# Reading a nanobody interface on thiamine monophosphate synthase, one substitution at a time

Arg39 is the first residue to notice on this target: a long, positively charged side chain in a loop that also holds Lys41 and Arg42. The same site offers nonpolar surface from Val11, Met37 and Ile164, and an acid, Glu191. The target is thiamine monophosphate synthase from Peptoclostridium litorale, possibly one domain of it. The binder is a nanobody, numbered sequentially along the chain shown rather than by an antibody scheme.

Structures and binding changes alike are computed here; no measurement confirms the direction of any of them.

Target: MIGDTGMIIVVSSSSICKVDISKCLLESAKGGADYIMIREKRLSKEALLELSLEVSKAIGEHGTKLIVNSDVYAAKQVGAHAVHLSFGDFMSLDRDRMMNIKKFMKIGVSIHSAEEASRAEHFGADYILAGHIFHTNCKAGIEPRGIEFIKDIKDIVNIPLFAIGGINSSNITSAIDAGADGAAVMSIVMESNSPRGEVEKLKTACRASGKIDTANV

Starting nanobody: EVQLVESGGGLVQPGGSLRLSCAASGFDTSNYNMAWFRQAPGKEREFVAESSIYGRLFYGASVVGRFTMSRDDSKNTVYLQMNSLRAEDTAVYYCAADDIERFDSAYAYWGQGTLVTVSS

Folding the sequences together gives this model.
Amino acid sequence: MIGDTGMIIVVSSSSICKVDISKCLLESAKGGADYIMIREKRLSKEALLELSLEVSKAIGEHGTKLIVNSDVYAAKQVGAHAVHLSFGDFMSLDRDRMMNIKKFMKIGVSIHSAEEASRAEHFGADYILAGHIFHTNCKAGIEPRGIEFIKDIKDIVNIPLFAIGGINSSNITSAIDAGADGAAVMSIVMESNSPRGEVEKLKTACRASGKIDTANV
Amino acid sequence: EVQLVESGGGLVQPGGSLRLSCAASGFDTSNYNMAWFRQAPGKEREFVAESSIYGRLFYGASVVGRFTMSRDDSKNTVYLQMNSLRAEDTAVYYCAADDIERFDSAYAYWGQGTLVTVSS
């Protein structure tokens, strides 16, 4: 029996990726990633746009949609599904600019509290990334928020929530069961010799949960 | 409480060498991608070099082959060795830290910068 699946966002990092970043992202799309987020802070605006165009073309054949981190201009030029902004950057937009962006694409927002989530929803965010959910080896000194953070947020917002921070195939089901509509992952895919395989594991774990239909993020 | 403090800038002749240091406090550099940027007068900030938490190195096209970045996480410090300096390398050089787990749109921490002037 086919159950509902959670959505997977694969976040790029050429800085930690073991292989060519474009190939890694294409393999992630082949593995069933619903979204690819280009997050390449060190690239010039021109190089970011070039990478985004290359990736967008490659992943489109697999039904994977593109998100561009931070750069609204690049997101618009490539025809991205969404642009992803920090909470601070999002709330600094005036309403006219926010509405103009939404004519072309969805806006996702990183949040770090239920208050930020509520404010982002009211201002017009289309989805949120909520982190840092689980413990990660890279951040041993930072306390994870746990699945209660997910429950607290979903009690007060209706827009899609993607869990982020320490997500892997062993713990993603607990995030989905707590109410997350999906998850965002970076290191586990970027560091893998088989990005396709890692994404397949995550998607399989989401289907095992069977609780959420997230087709409309 | 978090600080990145650059040092080692100064005046140097074309073709010369200079070594910048960036001392971090308030966080553990082993958990961050560490980077160098520079900004010349009247220009936008430019990527210079980055060292990932796994030791992979990246360089801007204008400096590849001439600059070498290294890190010593036991001292919470990163370095930029600049060789074969040119007039166009004149800029304020900034150290920055990328929080790889918080998907914020910008580097999490920045130093105040150190001025490098290359002139004859």

The starting nanobody has no reliable modelled placement on the target, so its contacts are unknown. It serves as the first reference, and each step is compared with the reference of the moment.

## Ser105Arg

Q: Ser105 sits in CDR3, with no dependable contact to describe. What happens when this small polar residue becomes a long, positively charged one?

A: The substitution is predicted to impair binding, and the reference stays as it was. Arg105 has no trustworthy placement either, so the contacts cannot explain the result.

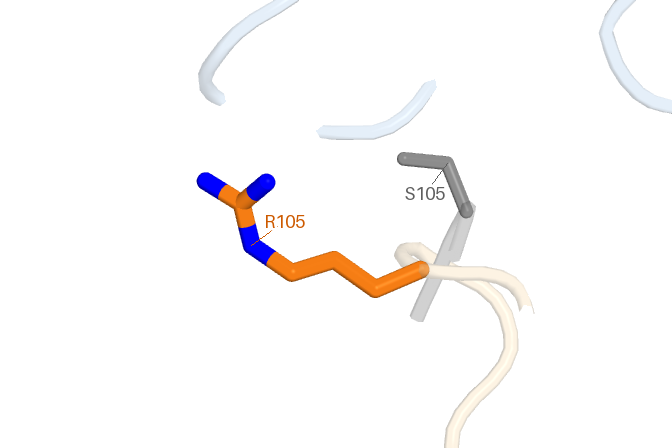
Ser105Arg, with the old side chain gray, the new one orange and target residues blue; the old binder is laid onto the new pose, and no target residue is close enough to be drawn. Dashes in these pictures mark polar contacts in a single prediction; the description keeps to bonds found in a majority of the models.

## Glu101Ile

Q: Glu101, also in CDR3, likewise has no reliable contacts. What does trading its negative charge for a nonpolar side chain do?

A: It is expected to enhance affinity, and Ile101 joins the reference. The model now finds a placement, with Ile101 against the target's His132 and Cys138. A likely reason is that isoleucine can pack there without burying a charge.

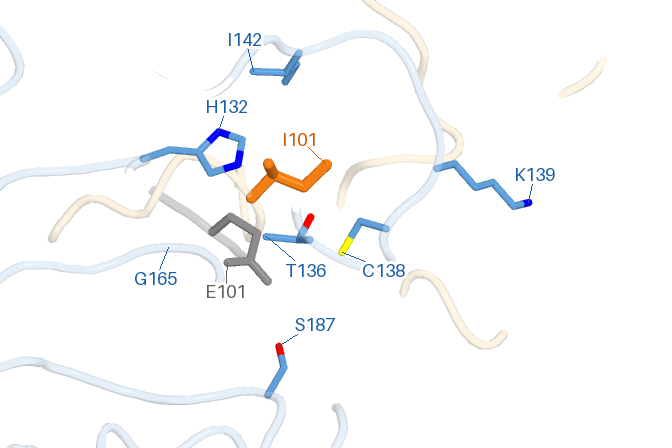
Glu101Ile, with target residues His132, Cys138 and Lys139 among those drawn.

## Ile101Tyr

Q: Ile101 now rests on the target's His132 and Cys138. Would a larger, aromatic side chain with a hydroxyl serve better?

A: No: the substitution is predicted to impair binding by a wide margin, and Ile101 is kept. The modelled placement is lost, leaving no contacts to compare. Tyrosine's extra bulk may not suit the space isoleucine occupies in this pose.

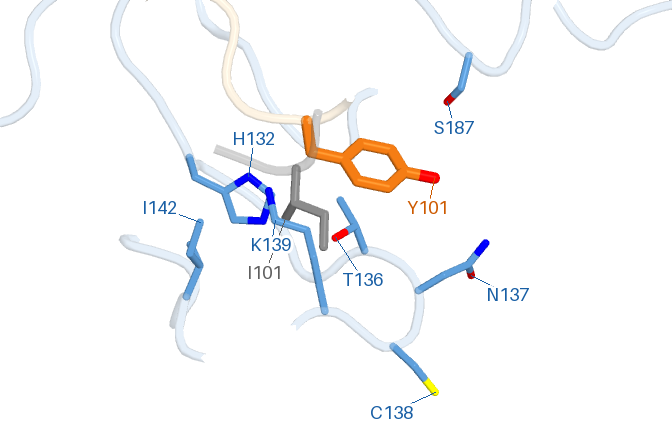
Ile101Tyr, with target residues His132, Asn137 and Cys138 among those drawn.

## Ser30Leu/Asn33Ala/Tyr54Phe/Phe58Tyr

Q: In CDR1, Ser30 and Asn33 make only slight contact with the target's Lys139 and Ser15. In CDR2, Tyr54 packs against Ile16 and Glu191 and hydrogen-bonds to Glu191, while Phe58 packs against Ser15 and Arg42. What if all four change together?

A: The set is expected to reduce affinity greatly, so the reference is unchanged. No reliable placement remains. Tyr54Phe removes the hydroxyl that could hydrogen-bond to Glu191, a plausible contributor, but the four effects cannot be separated.

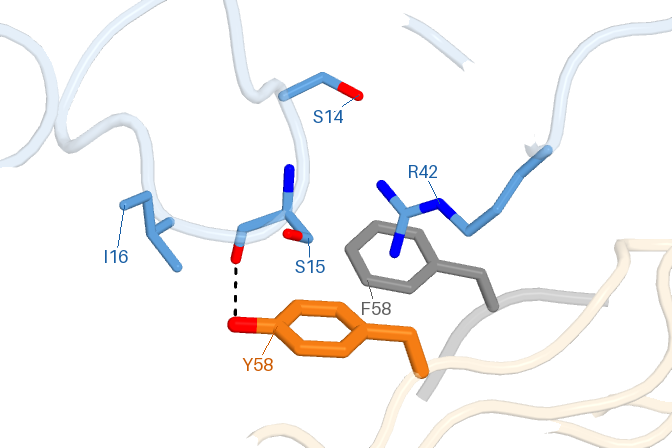
Phe58Tyr, with target residues Ser14, Ser15, Ile16 and Arg42 drawn.

## Ser105Arg, on the Ile101 reference

Q: With a placement available, Ser105 proves well connected. Its backbone hydrogen-bonds to the target's Lys41 and Asn69, its side chain bonds to Asn69 and the backbone of His84, and it packs on Leu85 and Ser86. Can arginine take over?

A: Binding is again predicted to be impaired, this time severely, and Ser105 remains. The placement disappears. Arginine is far larger than serine and would bring positive charge towards Lys41, which probably counts against it.

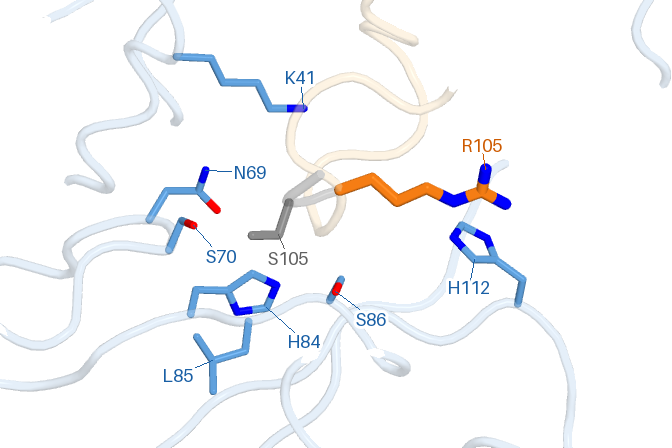
Ser105Arg, the variant laid onto the earlier design's pose, with target residues Lys41, Asn69, His84 and Leu85 among those drawn.

## Glu50Lys

Q: Glu50 in CDR2 forms a salt bridge with the target's Arg42, packs against it, and hydrogen-bonds to Ser15. What follows from reversing its charge?

A: A large loss: the substitution is expected to reduce affinity, and Glu50 stays in the reference. The model no longer offers a dependable pose. Lysine would set positive charge against positive Arg42, so repulsion is the likely reason.

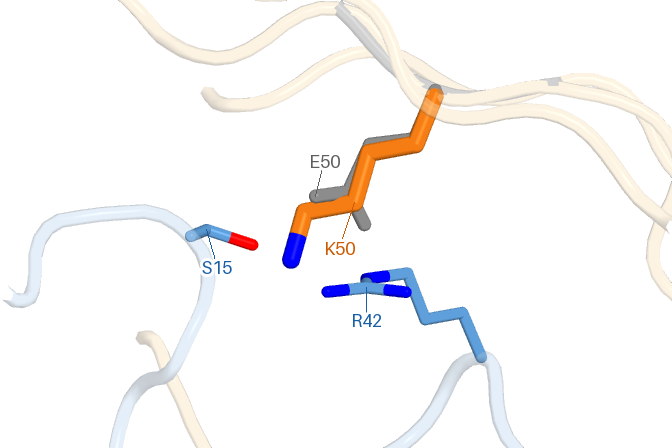
Glu50Lys, the variant laid onto the earlier design's pose, with target residues Ser15 and Arg42 drawn.

## Asp104Phe

Q: Asp104 in CDR3 hydrogen-bonds to the target's His112 through its side chain and to Arg39 and Lys41 through its backbone. Could an aromatic ring do the job?

A: The substitution is predicted to impair binding, and Asp104 is retained. Phe104 keeps both backbone bonds and packs on His112, but it cannot replace the side-chain hydrogen bond. Glu50 also loses its packing on Arg42. The lost polar contact, along with the acid's charge, may explain the decline.

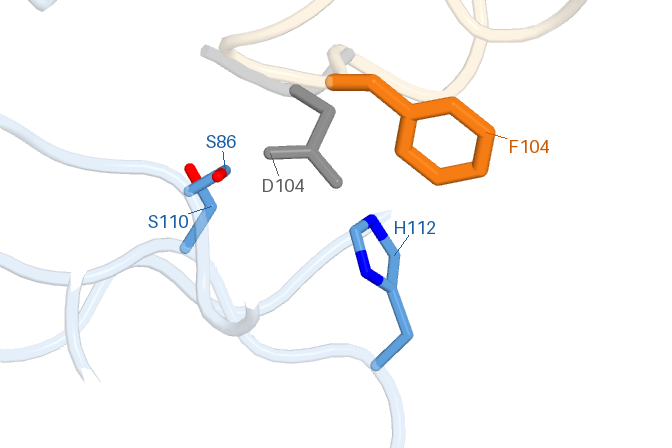
Asp104Phe, with target residues Ser86, Ser110 and His112 drawn.

## Arg102Asp

Q: Arg102 in CDR3 packs against the target's His112. What happens when its positive charge becomes a negative one?

A: This substitution is expected to enhance affinity substantially, and Asp102 enters the reference. The residue now packs against His132 instead. An acid probably suits this part of the target better, since Arg39, Lys41 and Lys139 make the site rich in positive charge.

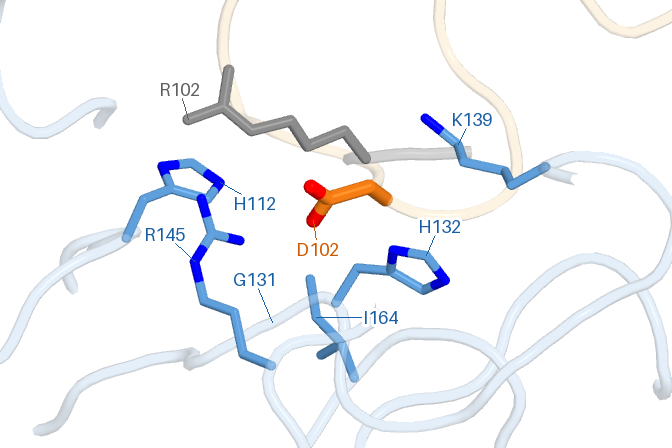
Arg102Asp, with target residues His112, His132, Lys139 and Arg145 among those drawn.

## Phe103Thr

Q: Phe103 in CDR3 packs on the target's Val11, Arg39, Ile164, Ala184, Val185 and Met186. Is a small, partly polar side chain enough here?

A: It appears not: binding is predicted to be impaired strongly, and Phe103 stays. Thr103 gains a backbone hydrogen bond to Arg39 but no longer packs on Ala184 or Val185. The smaller side chain probably fills this mostly nonpolar surface poorly.

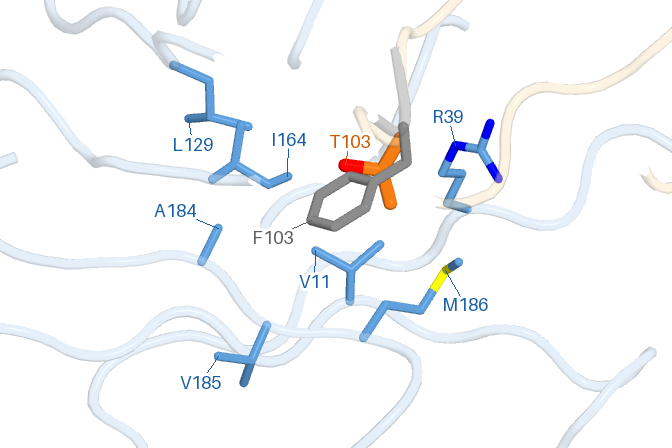
Phe103Thr, with target residues Val11, Arg39, Ile164 and Met186 among those drawn.

## Ala106Asp

Q: Ala106 in CDR3 touches the target through a backbone hydrogen bond to Lys41. Does adding an acid help beside so much positive charge?

A: The substitution is predicted to leave binding about the same, so it is not carried forward. The backbone bond moves to Arg39, and Asp102 gains packing on Gly165. Asp98 loses its salt bridge with Lys41, however, and Asp104 loses a backbone bond to that residue. These gains and losses may roughly offset one another.

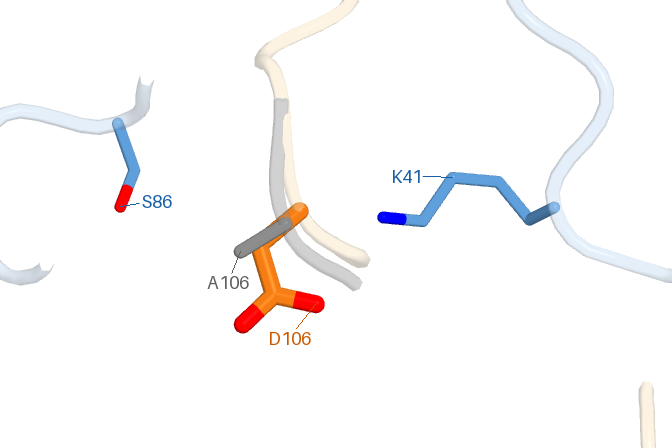
Ala106Asp, with target residues Lys41 and Ser86 drawn.

## Ile100Pro

Q: Ile100 in CDR3 packs against the target's Met186. Can the loop accept a proline, which restricts the backbone?

A: Not in this reference, where the substitution is expected to reduce affinity greatly; Ile100 is kept. The reliable pose is lost. Proline's rigidity may disfavor the loop shape used here.

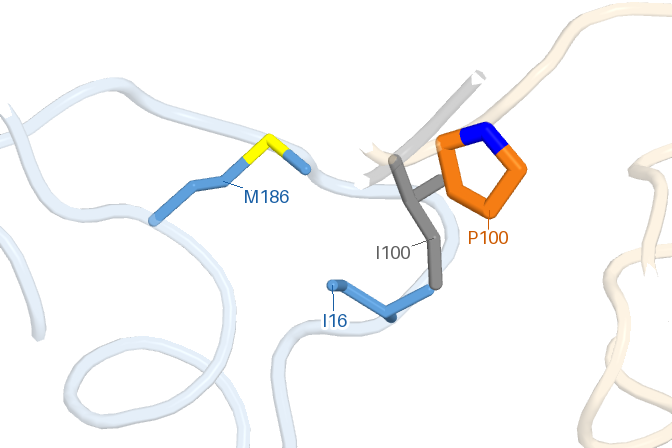
Ile100Pro, with target residues Ile16 and Met186 drawn.

## Ile101Tyr, on the Asp102 reference

Q: Ile101 now packs on the target's His132, Cys138, Lys139 and Gly165. Does tyrosine fare differently beside Asp102?

A: It is still predicted to impair binding, and Ile101 remains. This time a pose survives, but Tyr101 touches only Cys138 and Lys139. Asn33 gains a hydrogen bond to Ser15 and Asp102 gains backbone bonds to Arg39 and Lys41, while Glu50 loses its bond to Ser15 and Asp102 its packing on His132. Asp104 also gives up a backbone bond to Arg39. Tyrosine's bulk again seems ill suited to isoleucine's place.

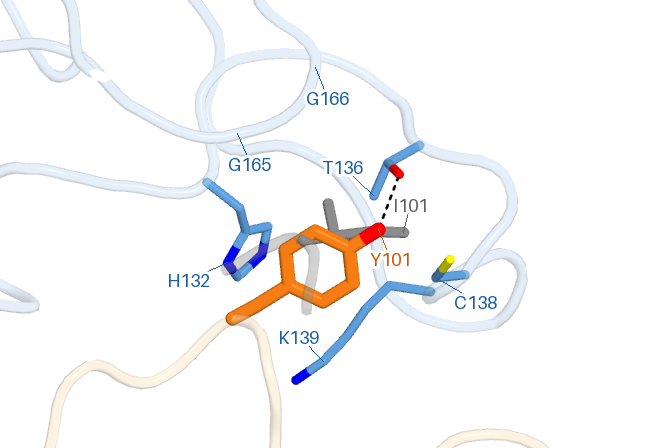
Ile101Tyr, with target residues His132, Cys138, Lys139 and Gly165 among those drawn.

## Phe103Tyr

Q: Phe103 still packs on the target's Val11, Arg39, Ile164, Ala184, Val185 and Met186. What does one added hydroxyl change?

A: A great deal: the substitution is expected to reduce affinity sharply, and Phe103 is retained. Tyr103 packs only on Ile164. The ring is still there, so the likely problem is a polar hydroxyl placed against mostly nonpolar surface.

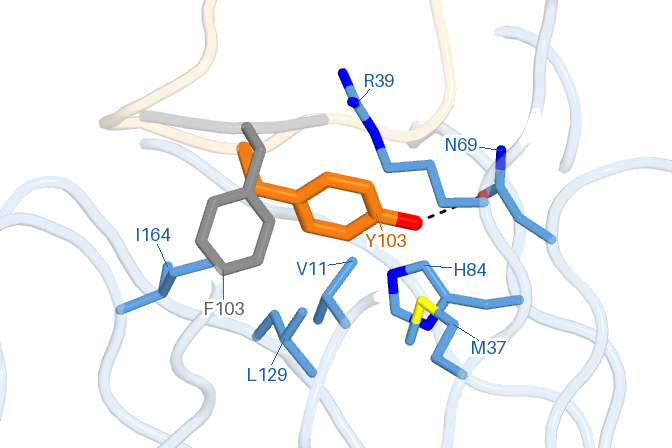
Phe103Tyr, with target residues Val11, Met37, Arg39 and Ile164 among those drawn.

## Arg56Lys/Asp99Asn/Ile100Pro/Ile101Tyr

Q: Arg56 in CDR2 hydrogen-bonds to the backbones of the target's Ser14 and Cys17. In CDR3, Asp99 forms a salt bridge with Lys139, Ile100 packs on Met186, and Ile101 packs on His132, Cys138, Lys139 and Gly165. What if all four change at once?

A: Together they are predicted to improve binding, and all four enter the reference. The pose shifts: Pro100 packs on Ile16, while Tyr101 packs on Ile16, Asn137, Ser187 and Glu191 and hydrogen-bonds to Glu191. Lys56 keeps its predecessor's bonds, but Asn99 makes only slight contact. Pro100 and Tyr101 each did poorly alone, so their value probably depends on this new arrangement; no single substitution can be credited.

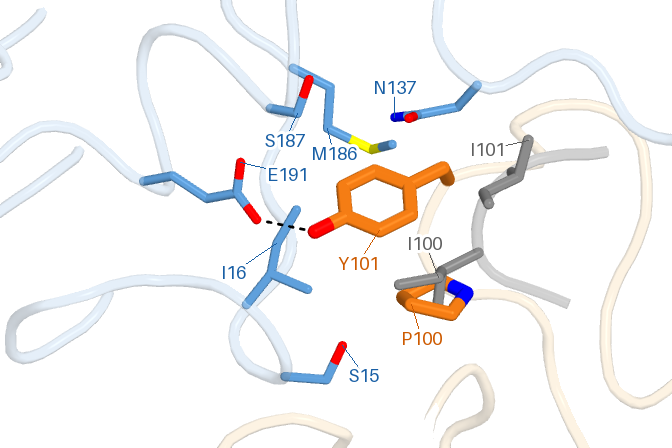
Ile101Tyr and Ile100Pro, the old binder laid onto the new pose, with target residues Ile16, Asn137, Ser187 and Glu191 among those drawn.

## Tyr54Asn/Asp98Tyr/Phe103Tyr/Ser105Ala

Q: Tyr54 packs on the target's Ile16 and Glu191 and hydrogen-bonds to Glu191; Asp98 forms a salt bridge with Lys41. Phe103 packs on Val11, Met37, Arg39, Leu129 and Ile164, with a backbone bond to Arg39, and Ser105 makes backbone bonds to Arg39 and Lys41. Can all four be replaced?

A: The set is expected to reduce affinity greatly, and none is adopted. Asn54 bonds to the backbone of Ser15 but loses Glu191, and Tyr98 packs on Lys41 without a salt bridge. Tyr103 keeps Ile164 but otherwise moves to His132 and Gly165, while Ala105 preserves both backbone bonds. Lost nonpolar packing at 103 may contribute, though the shares cannot be assigned.

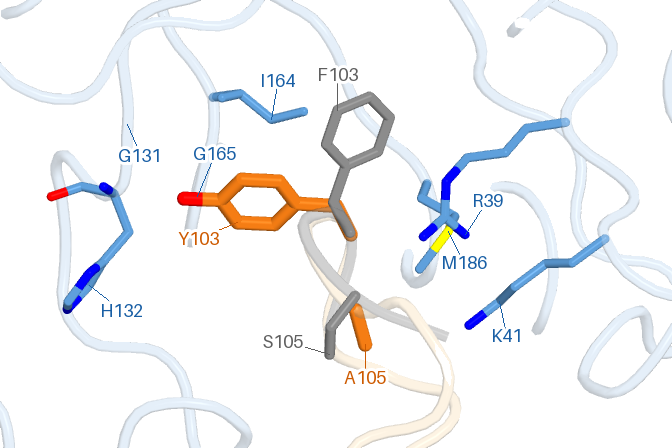
Phe103Tyr and Ser105Ala, with target residues Arg39, Lys41, His132 and Ile164 among those drawn.

## Ser52Asn/Tyr54Ala/Asp98Thr/Phe103Glu

Q: Ser52 in CDR2 packs on the target's Ser15 and hydrogen-bonds to its backbone. Tyr54, Asp98 and Phe103 keep the contacts just described for the reference. What does this second group of four do?

A: Binding is predicted to be impaired severely, and the reference stands. No dependable pose remains. Putting a charge where Phe103 meets nonpolar surface is a plausible cause, but the other three changes cloud the answer.

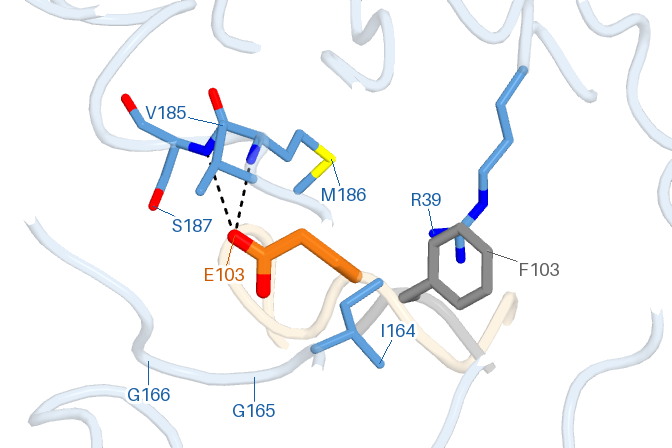
Phe103Glu, with target residues Arg39, Ile164, Val185 and Met186 among those drawn.

## The design that stands at the end

Q: Which design is the overall best?

A: It is the reference carrying Arg56Lys, Asp99Asn, Ile100Pro, Glu101Tyr and Arg102Asp relative to the start. Its binding is predicted to be far better than the starting nanobody's, with a confident modelled interface.

Final nanobody: EVQLVESGGGLVQPGGSLRLSCAASGFDTSNYNMAWFRQAPGKEREFVAESSIYGKLFYGASVVGRFTMSRDDSKNTVYLQMNSLRAEDTAVYYCAADNPYDFDSAYAYWGQGTLVTVSS

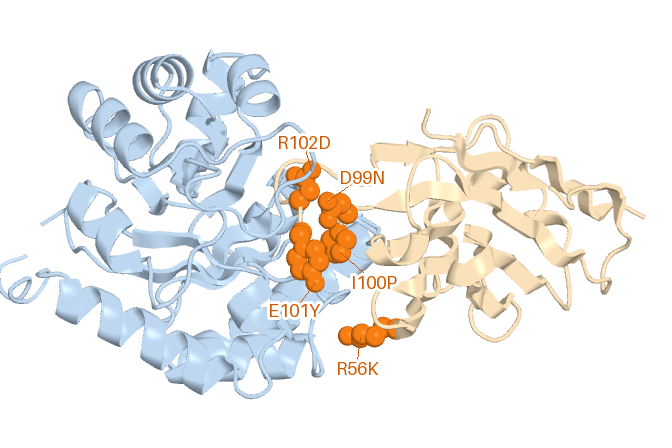
The whole final complex, with the target pale blue, the binder pale orange and the side chains that differ from the start shown as orange spheres.

## What this target wants from a binder

Q: Which positions carry the interface, and what should each hold?

A: The predictions favor a large, purely nonpolar ring at 103, against Val11, Met37, Leu129 and Ile164. Threonine and tyrosine each fail there alone, and glutamate fails within a group.

Around the target's positive residues, they favor acids: Glu50 near Arg42, Asp102 near Arg39, and Asp104 beside His112. Asp98 pairs with Lys41, but its replacements were tried only in groups. Avoid adding positive charge at 50, 102 or 105. Position 105 favors serine over arginine; alanine remains unresolved. At 106, alanine and aspartate come out about equal.

Positions 100 and 101 depend on context. Isoleucine at 101 beats glutamate in the early design, and proline or tyrosine alone does worse than isoleucine, yet both belong to the favored combination. There, Tyr101 and Tyr54 both reach Glu191. Keeping Tyr54, Ser52 and Phe58 is the cautious choice, since they contact the target and every group that altered them did worse, though none was tested alone. The separate roles of Lys56 and Asn99 remain open.